# Substitutions in a nanobody against a bacterial anti-sigma factor antagonist

The target is a bacterial anti-sigma factor antagonist: MELNTNLENDVLIIEIIGHLDTVTAPVYEKKMLELMADNQLFAADCSQLDYVSSSGLRVLLMTLKTITNKGGKFILYGLQEPVLEVFKICRFDNLFSIVADKEAALQQIND

The starting binder is a nanobody, numbered sequentially along its chain: EVQLVESGGGVVQPGGSLRLSCVASRIDFEDSVLAWYRQTPGNQRDWLATIFDAARIAYADSVKGRFTVSRDNAKNTVYLQMNSLRPEDTALYYCRDQFDGYWGQGTLVTVSS

A model of the two together, with the target as the first chain:
């Protein structure tokens, strides 16, 4: 799993690449805690996120909770169909802000 | 080891209200995701609502505006407030832990005049 960052207009773009599972979730979580110290607006590029386990869903929800409790925003975009189906089966798709692409994510953050 | 116990079911007239409770034990309740489902005989369990916290709640279209879910972390309890009840709401109501998939035993709601 790789996690790349790029700051665009006060929004931190987080590219999540590969698998988010029991093995990689702790690495993701540690990095996100560091990023949340200095940022409040996040857009997660999920276009290369190939797999999410239940452990992966848990750390994504904790990211959402922590960011929004501080008054920030956390938006997911580009979810691949197999991963989106996992969200729908677990009924998490309505708990997140999920949009099609980066432009939609940046627009929703500015609303 | 997770235990979910629903209560509050009963018989109510159409248009009436009922509040269901789900008490959870042996779970990290504050960080759990809990949901309500219902089932009529011969059918699959239908999803009704999911709650993570007060800011993160989702409802099925069929109950949106009539049902409200809430949670009390101090009591390890999730509530389902059901208003404007209709005969088609008659079902066995379950709560579920969405991460680990544990179900309660259910509580029966009957909407009949």
């Amino acid at each position: 799993m790789e996690l790349n960052t790029n700051l665009e207009n006060d929004v931190l773009i987080i590219e999540i690449i590969g698998h988010l599972d029991t093995v990689t979730a702790p690495v993701y979580e540690k990095k996100m805690l560091e990023l949340m110290a200095d940022n409040q607006l996040f857009a997660a590029d999920c276009s290369q996120l190939d797999y999410v386990s239940s452990s992966g869903l848990r750390v994504l929800l904790m990211t959402l909770k922590t960011i929004t409790n501080k008054g920030g925003k956390f938006i997911l975009y580009g979810l691949q169909e197999p991963v989106l189906e996992v969200f729908k089966i677990c009924r998490f798709d309505n708990l997140f802000s999920i949009v099609a692409d980066k432009e939609a994510a940046l627009q929703q953050i500015n609303d | 080891e997770v235990q979910l116990v629903e209560s509050g079911g009963g018989v109510v007239q159409p248009g009436g209200s009922l509040r269901l409770s789900c008490v959870a034990s042996r779970i990290d309740f504050e960080d759990s995701v809990l949901a309500w489902y219902r089932q009529t005989p011969g059918n699959q369990r239908d999803w009704l609502a999911t709650i993570f916290d007060a800011a993160r709640i989702a409802y099925a279209d069929s109950v949106k505006g009539r049902f409200t879910v809430s949670r009390d972390n101090a009591k390890n309890t999730v509530y389902l407030q059901m208003n404007s009840l209709r005969p088609e709401d008659t079902a066995l109501y379950y709560c579920r832990d969405q991460f680990d998939g544990y179900w309660g035993q259910g509580t029966l709601v009957t909407v009949s005049s």

All structures and changes in binding described here are predictions, not measurements.

## 1. T50->M

Binder T50, in CDR2, rests against target L95. The T50->M variant is predicted to bind more tightly than the starting design and becomes the parent, the design on which further substitutions are made. M50 keeps target L95 and reaches R91 and F92, while binder D100 gains a salt bridge to target R58. The longer nonpolar side chain probably fills space that threonine leaves open.

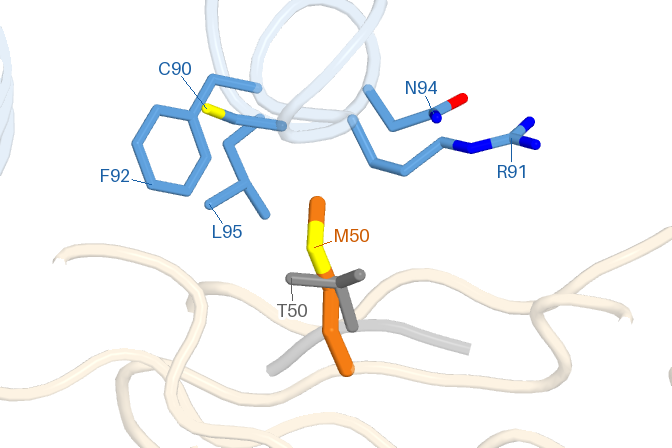
T50->M near target R91, F92 and L95, with the old side chain gray, the new one orange and target residues blue. These views use one predicted model apiece and draw its polar contacts as dashes; a bond that most other predictions lack is treated as absent in the text.

## 2. R56->K

Binder R56, in CDR2, lies against target L64 and K65 and hydrogen-bonds to T68 and N69. According to the prediction, R56->K makes the binder worse at holding the target, so the parent stays. Of those partners, K56 retains only L64. Keeping the positive charge apparently cannot make up for the lost hydrogen bonds.

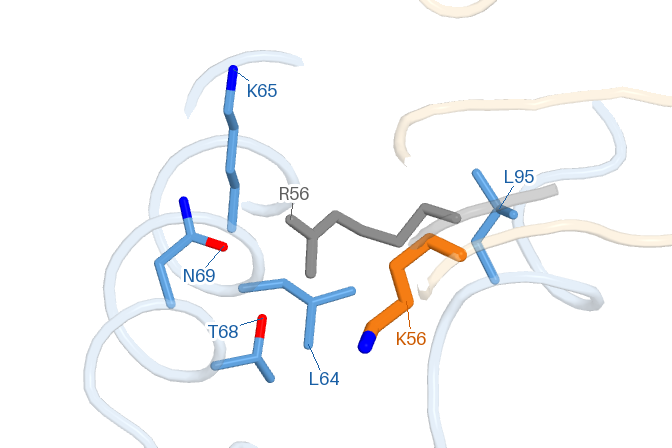
R56->K beside target L64, K65, T68 and N69.

## 3. E30->F/V33->L/F52->W

In the binder's CDR1, E30 grazes target K65 and V33 touches target F92; in CDR2, F52 meets target L61, M62 and K65. Of the parent and this candidate, the better predicted binder by far is the parent, which is retained. The candidate cannot be placed reliably on the target. All three side chains grow, so crowding is plausible, but none can be blamed individually.

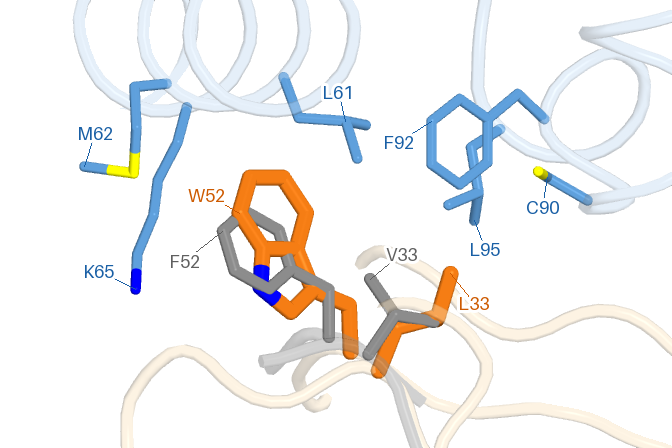
F52->W and V33->L among target L61, M62, K65 and F92.

## 4. F52->W

Here binder F52, which sits against a target helix at L61, M62 and K65, changes alone. The F52->W variant is predicted to bind less tightly than the parent and is dropped. Its position on the target is uncertain, though tryptophan may simply be too bulky. The loss is smaller than in candidate 3, suggesting that one or both CDR1 substitutions added harm there.

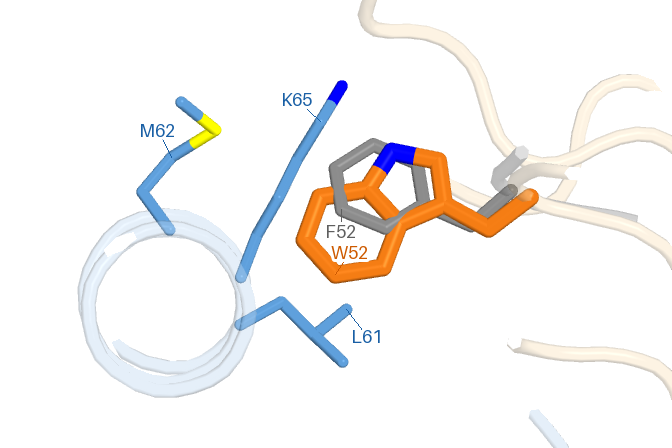
F52->W beside target L61, M62 and K65.

## 5. R56->N

Binder R56 spans target L64 and K65, with hydrogen bonds to T68 and N69. In the prediction, R56->N makes the binder far better at holding the target, and this candidate becomes the parent.

N56 keeps the contact with target L64 and the bond to T68, which lysine lost. Binder D53 now hydrogen-bonds to target N69, binder E30 gains a backbone hydrogen bond with target K65, and binder F99 reaches target S54. A short amide may satisfy T68 while letting the neighbouring loops settle against the helix.

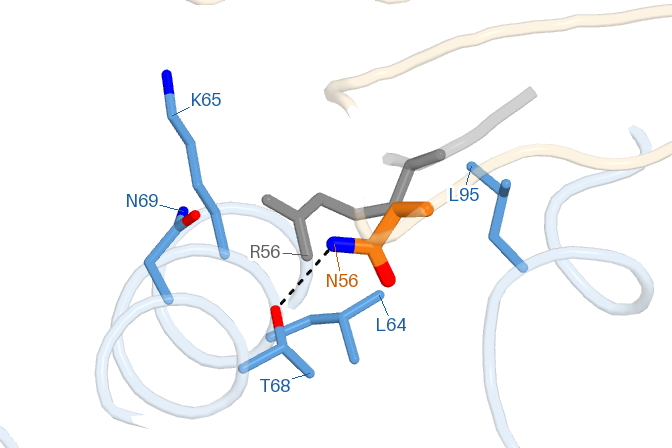
R56->N near target L64, K65, T68 and N69.

## 6. D31->T/M50->T/A55->L

Binder D31 touches target M62 and forms a salt bridge with K65. Binder M50 covers target R91, F92 and L95, and binder A55 skims target T68. Between this candidate and the parent, predicted binding favors the parent, which stays.

T31 only brushes target R58, T50 retains just target L95, and L55 meets target N69. The bond from binder E30 to target K65 disappears, as does the contact of binder F99 with target S54. Undoing the first substitution probably contributes, although the three effects are not separated.

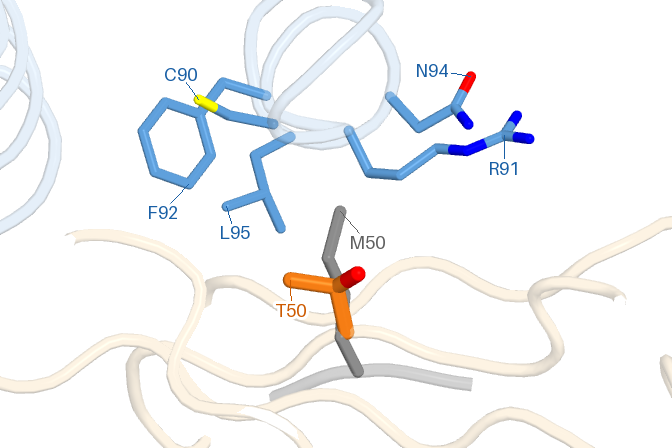
M50->T near target R91, F92 and L95.

## 7. D53->E

Binder D53, in CDR2, hydrogen-bonds to target N69. The D53->E variant is expected to bind far less tightly than the parent and is discarded. E53 instead lies against target K65 and forms a salt bridge with it, while binder V33 gains target L61. The lost N69 bond may matter more than these additions, but the contacts do not explain so large a drop.

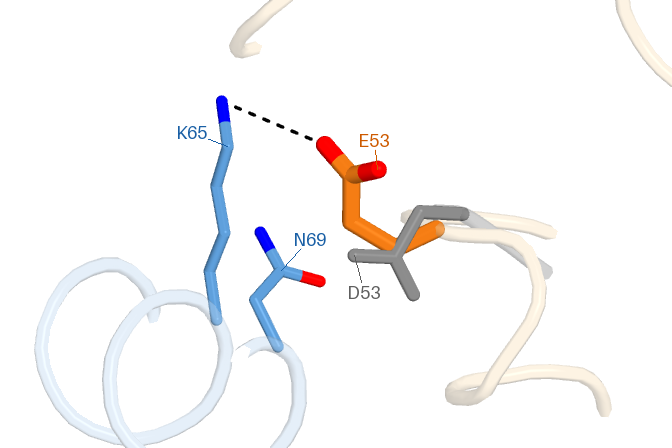
D53->E with target K65 and N69.

## 8. F99->L

Binder F99, in CDR3, contacts target S54, L57, R58, L61 and F92. As modelled, F99->L improves the binder's hold on the target, giving a new parent. L99 keeps all those partners except L61, which binder V33 now touches. Leucine probably fits this largely nonpolar patch more comfortably than a rigid ring does.

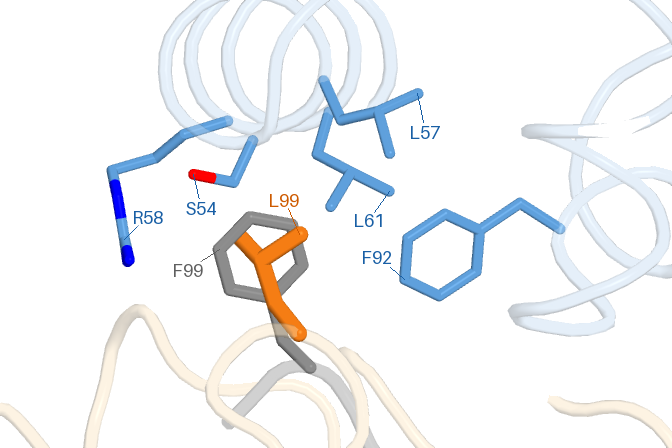
F99->L among target S54, L57, R58, L61 and F92.

## 9. E30->G/D53->T/I57->L

Binder E30 has a backbone hydrogen bond with target K65, binder D53 bonds to target N69, and binder I57 just reaches target L95. Of the two designs, the parent is the better predicted binder and is kept. G30 and L57 preserve the old contacts, whereas T53 leans on target K65 without bonding to N69. Position 53 is the likeliest cause, as candidate 7 also suggests, but it is not isolated here.

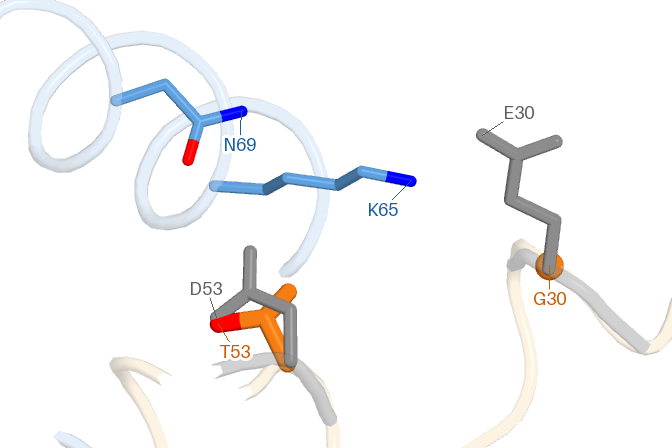
D53->T and E30->G near target K65 and N69.

## 10. E30->S/V33->Y/D100->T

Binder E30 makes its backbone bond with target K65, binder V33 touches target L61 and F92, and binder D100 pairs with target R58. This variant is predicted to bind far less tightly than the parent and is set aside. No dependable bound arrangement emerges. As in candidate 3, a larger residue at 33 may crowd the interface, though neither candidate tests that alone.

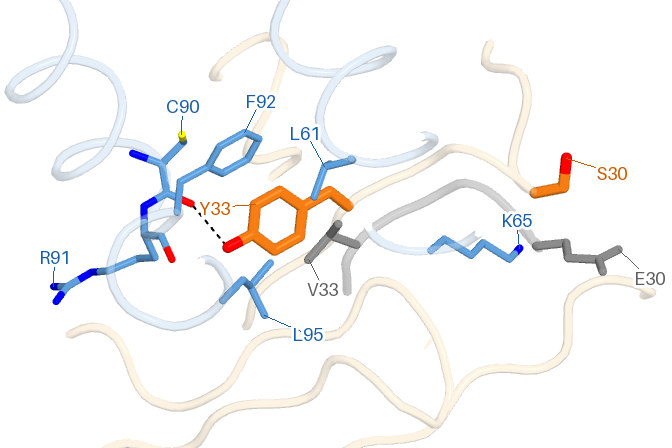
V33->Y and E30->S near target L61, K65 and F92.

## 11. L99->N

Binder L99 nestles among target S54, L57, R58 and F92. According to the prediction, L99->N makes the binder far worse at holding the target, so leucine stays. N99 touches only target R58, and binder Q98 loses its packing against target C90, although binder D31 gains a backbone hydrogen bond with R58. Asparagine is close to leucine in size, so polarity is the likely problem.

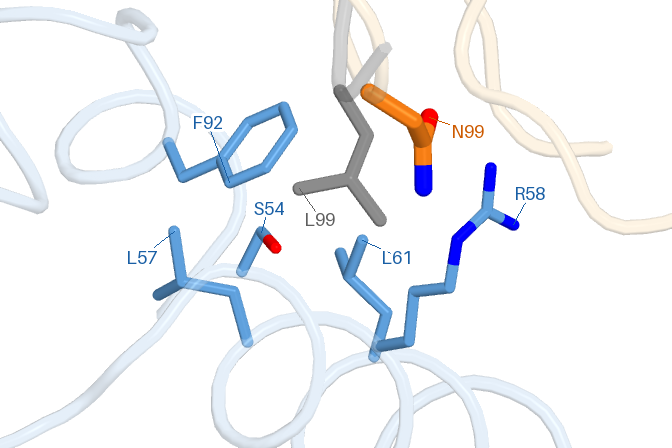
L99->N among target S54, L57, R58, L61 and F92.

## 12. D100->E

Binder D100, in CDR3, forms a salt bridge with target R58. Of the parent and the D100->E variant, neither is predicted to be the better binder, and the parent remains. E100 has no persistent target contact. The bridge therefore seems to add little, perhaps because water competes well for both charges.

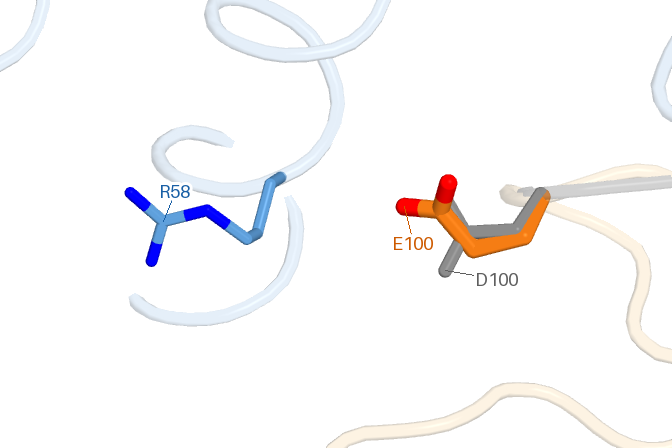
D100->E beside target R58.

## 13. L99->D

This substitution puts a negative charge where binder L99 meets target S54, L57, R58 and F92. The L99->D variant is computed to bind far less tightly than the parent and is not kept. Its placement on the target is unresolved. Burying a carboxylate beside nonpolar side chains probably costs more than pairing with target R58 could repay.

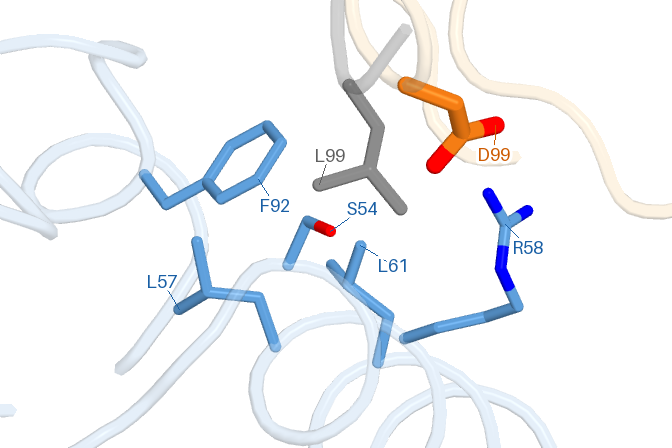
L99->D laid onto the parent's pose, among target S54, L57, R58, L61 and F92.

## 14. L34->M/F52->L/A55->R

Binder L34 has no lasting target contact, binder F52 rests on target L61 and K65, and binder A55 grazes target T68. Together, the substitutions are predicted to make the binder better at holding the target, and all three pass into the new parent.

M34 still lacks a steady partner, L52 keeps target L61 and K65, and R55 lies against target N69. A smaller residue at 52 or added reach at 55 could explain the gain, but no single substitution can be credited.

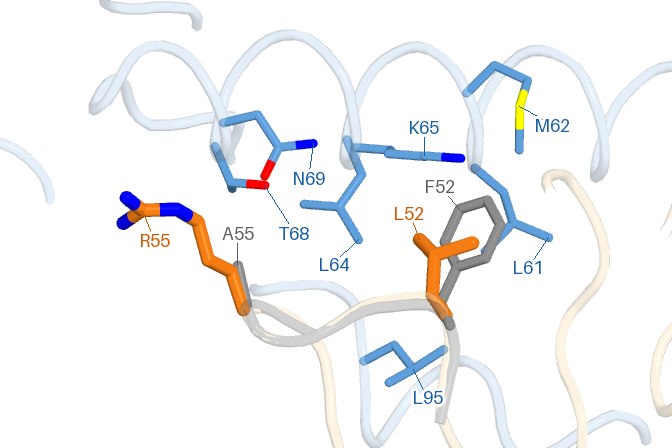
F52->L and A55->R near target L61, K65, T68 and N69.

## 15. L52->Y

Binder L52 touches target L61 and K65. Of the parent and the L52->Y variant, the better predicted binder is the parent, so leucine is retained. Y52 has the same partners, but binder D31 loses target M62. Taken with the tryptophan result, this suggests that bulk at 52 disturbs the fit along the helix.

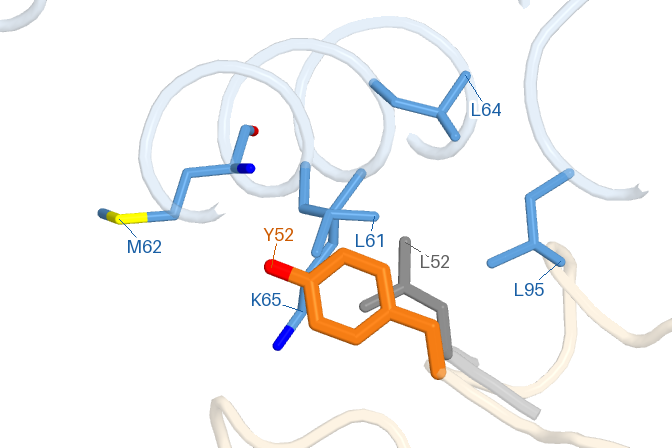
L52->Y beside target L61, M62 and K65.

## 16. D31->N

Binder D31 contacts target M62 and forms a salt bridge with K65. The D31->N variant is predicted to bind about as tightly as the parent, which stays. N31 still touches target M62 and hydrogen-bonds to K65, so a neutral polar partner appears sufficient for this lysine.

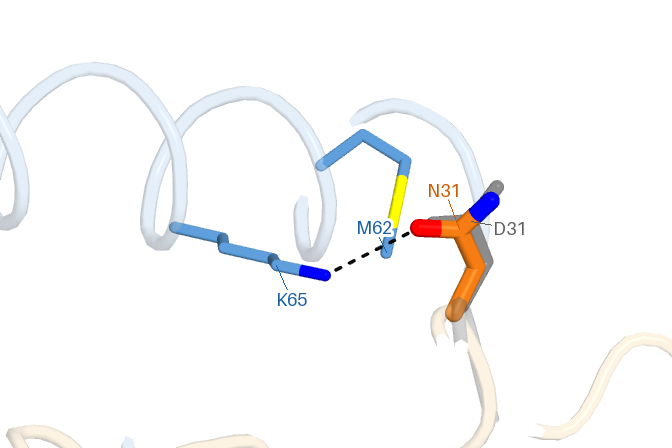
D31->N with target M62 and K65.

## 17. E30->D

Binder E30 makes a backbone hydrogen bond with target K65. In the prediction, E30->D leaves the binder no better or worse at holding the target, and the parent is unchanged. D30 keeps the bond, presumably because a backbone interaction depends little on side-chain length.

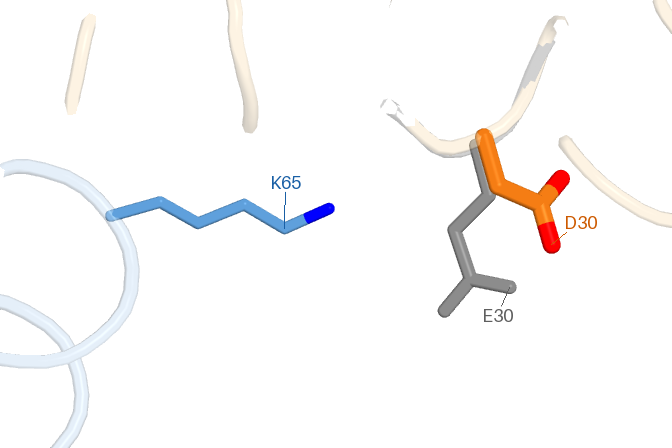
E30->D beside target K65.

## The resulting design and what the target favors

The best design is candidate 14, which carries L34->M/T50->M/F52->L/A55->R/R56->N/F99->L and is predicted to bind far better than the start: EVQLVESGGGVVQPGGSLRLSCVASRIDFEDSVMAWYRQTPGNQRDWLAMILDARNIAYADSVKGRFTVSRDNAKNTVYLQMNSLRPEDTALYYCRDQLDGYWGQGTLVTVSS

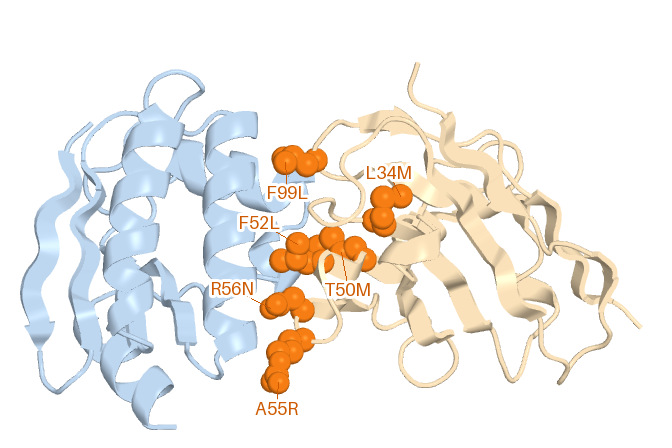
The final complex, with the target pale blue, the binder pale orange and side chains that differ from the start as orange spheres.

The predictions favor moderately sized nonpolar side chains against target L57, L61, F92 and L95. The binder supplies methionine at 50 and leucine at 99, with valine at 33 and leucine at 52, although neither of the last two has its advantage isolated from all other substitutions. Binder W47, A58 and Q98 also contact the target between C90 and N94, but are never varied.

Where the target helix presents T68 and N69, the predictions favor short hydrogen-bonding side chains, binder N56 and D53 respectively. Salt bridges appear less important, and binder positions 30, 31 and 100 tolerate conservative substitutions. The choices predicted to weaken binding are a polar or charged residue at 99, tryptophan or tyrosine at 52, lysine at 56, glutamate at 53 and, less certainly, a larger side chain at 33.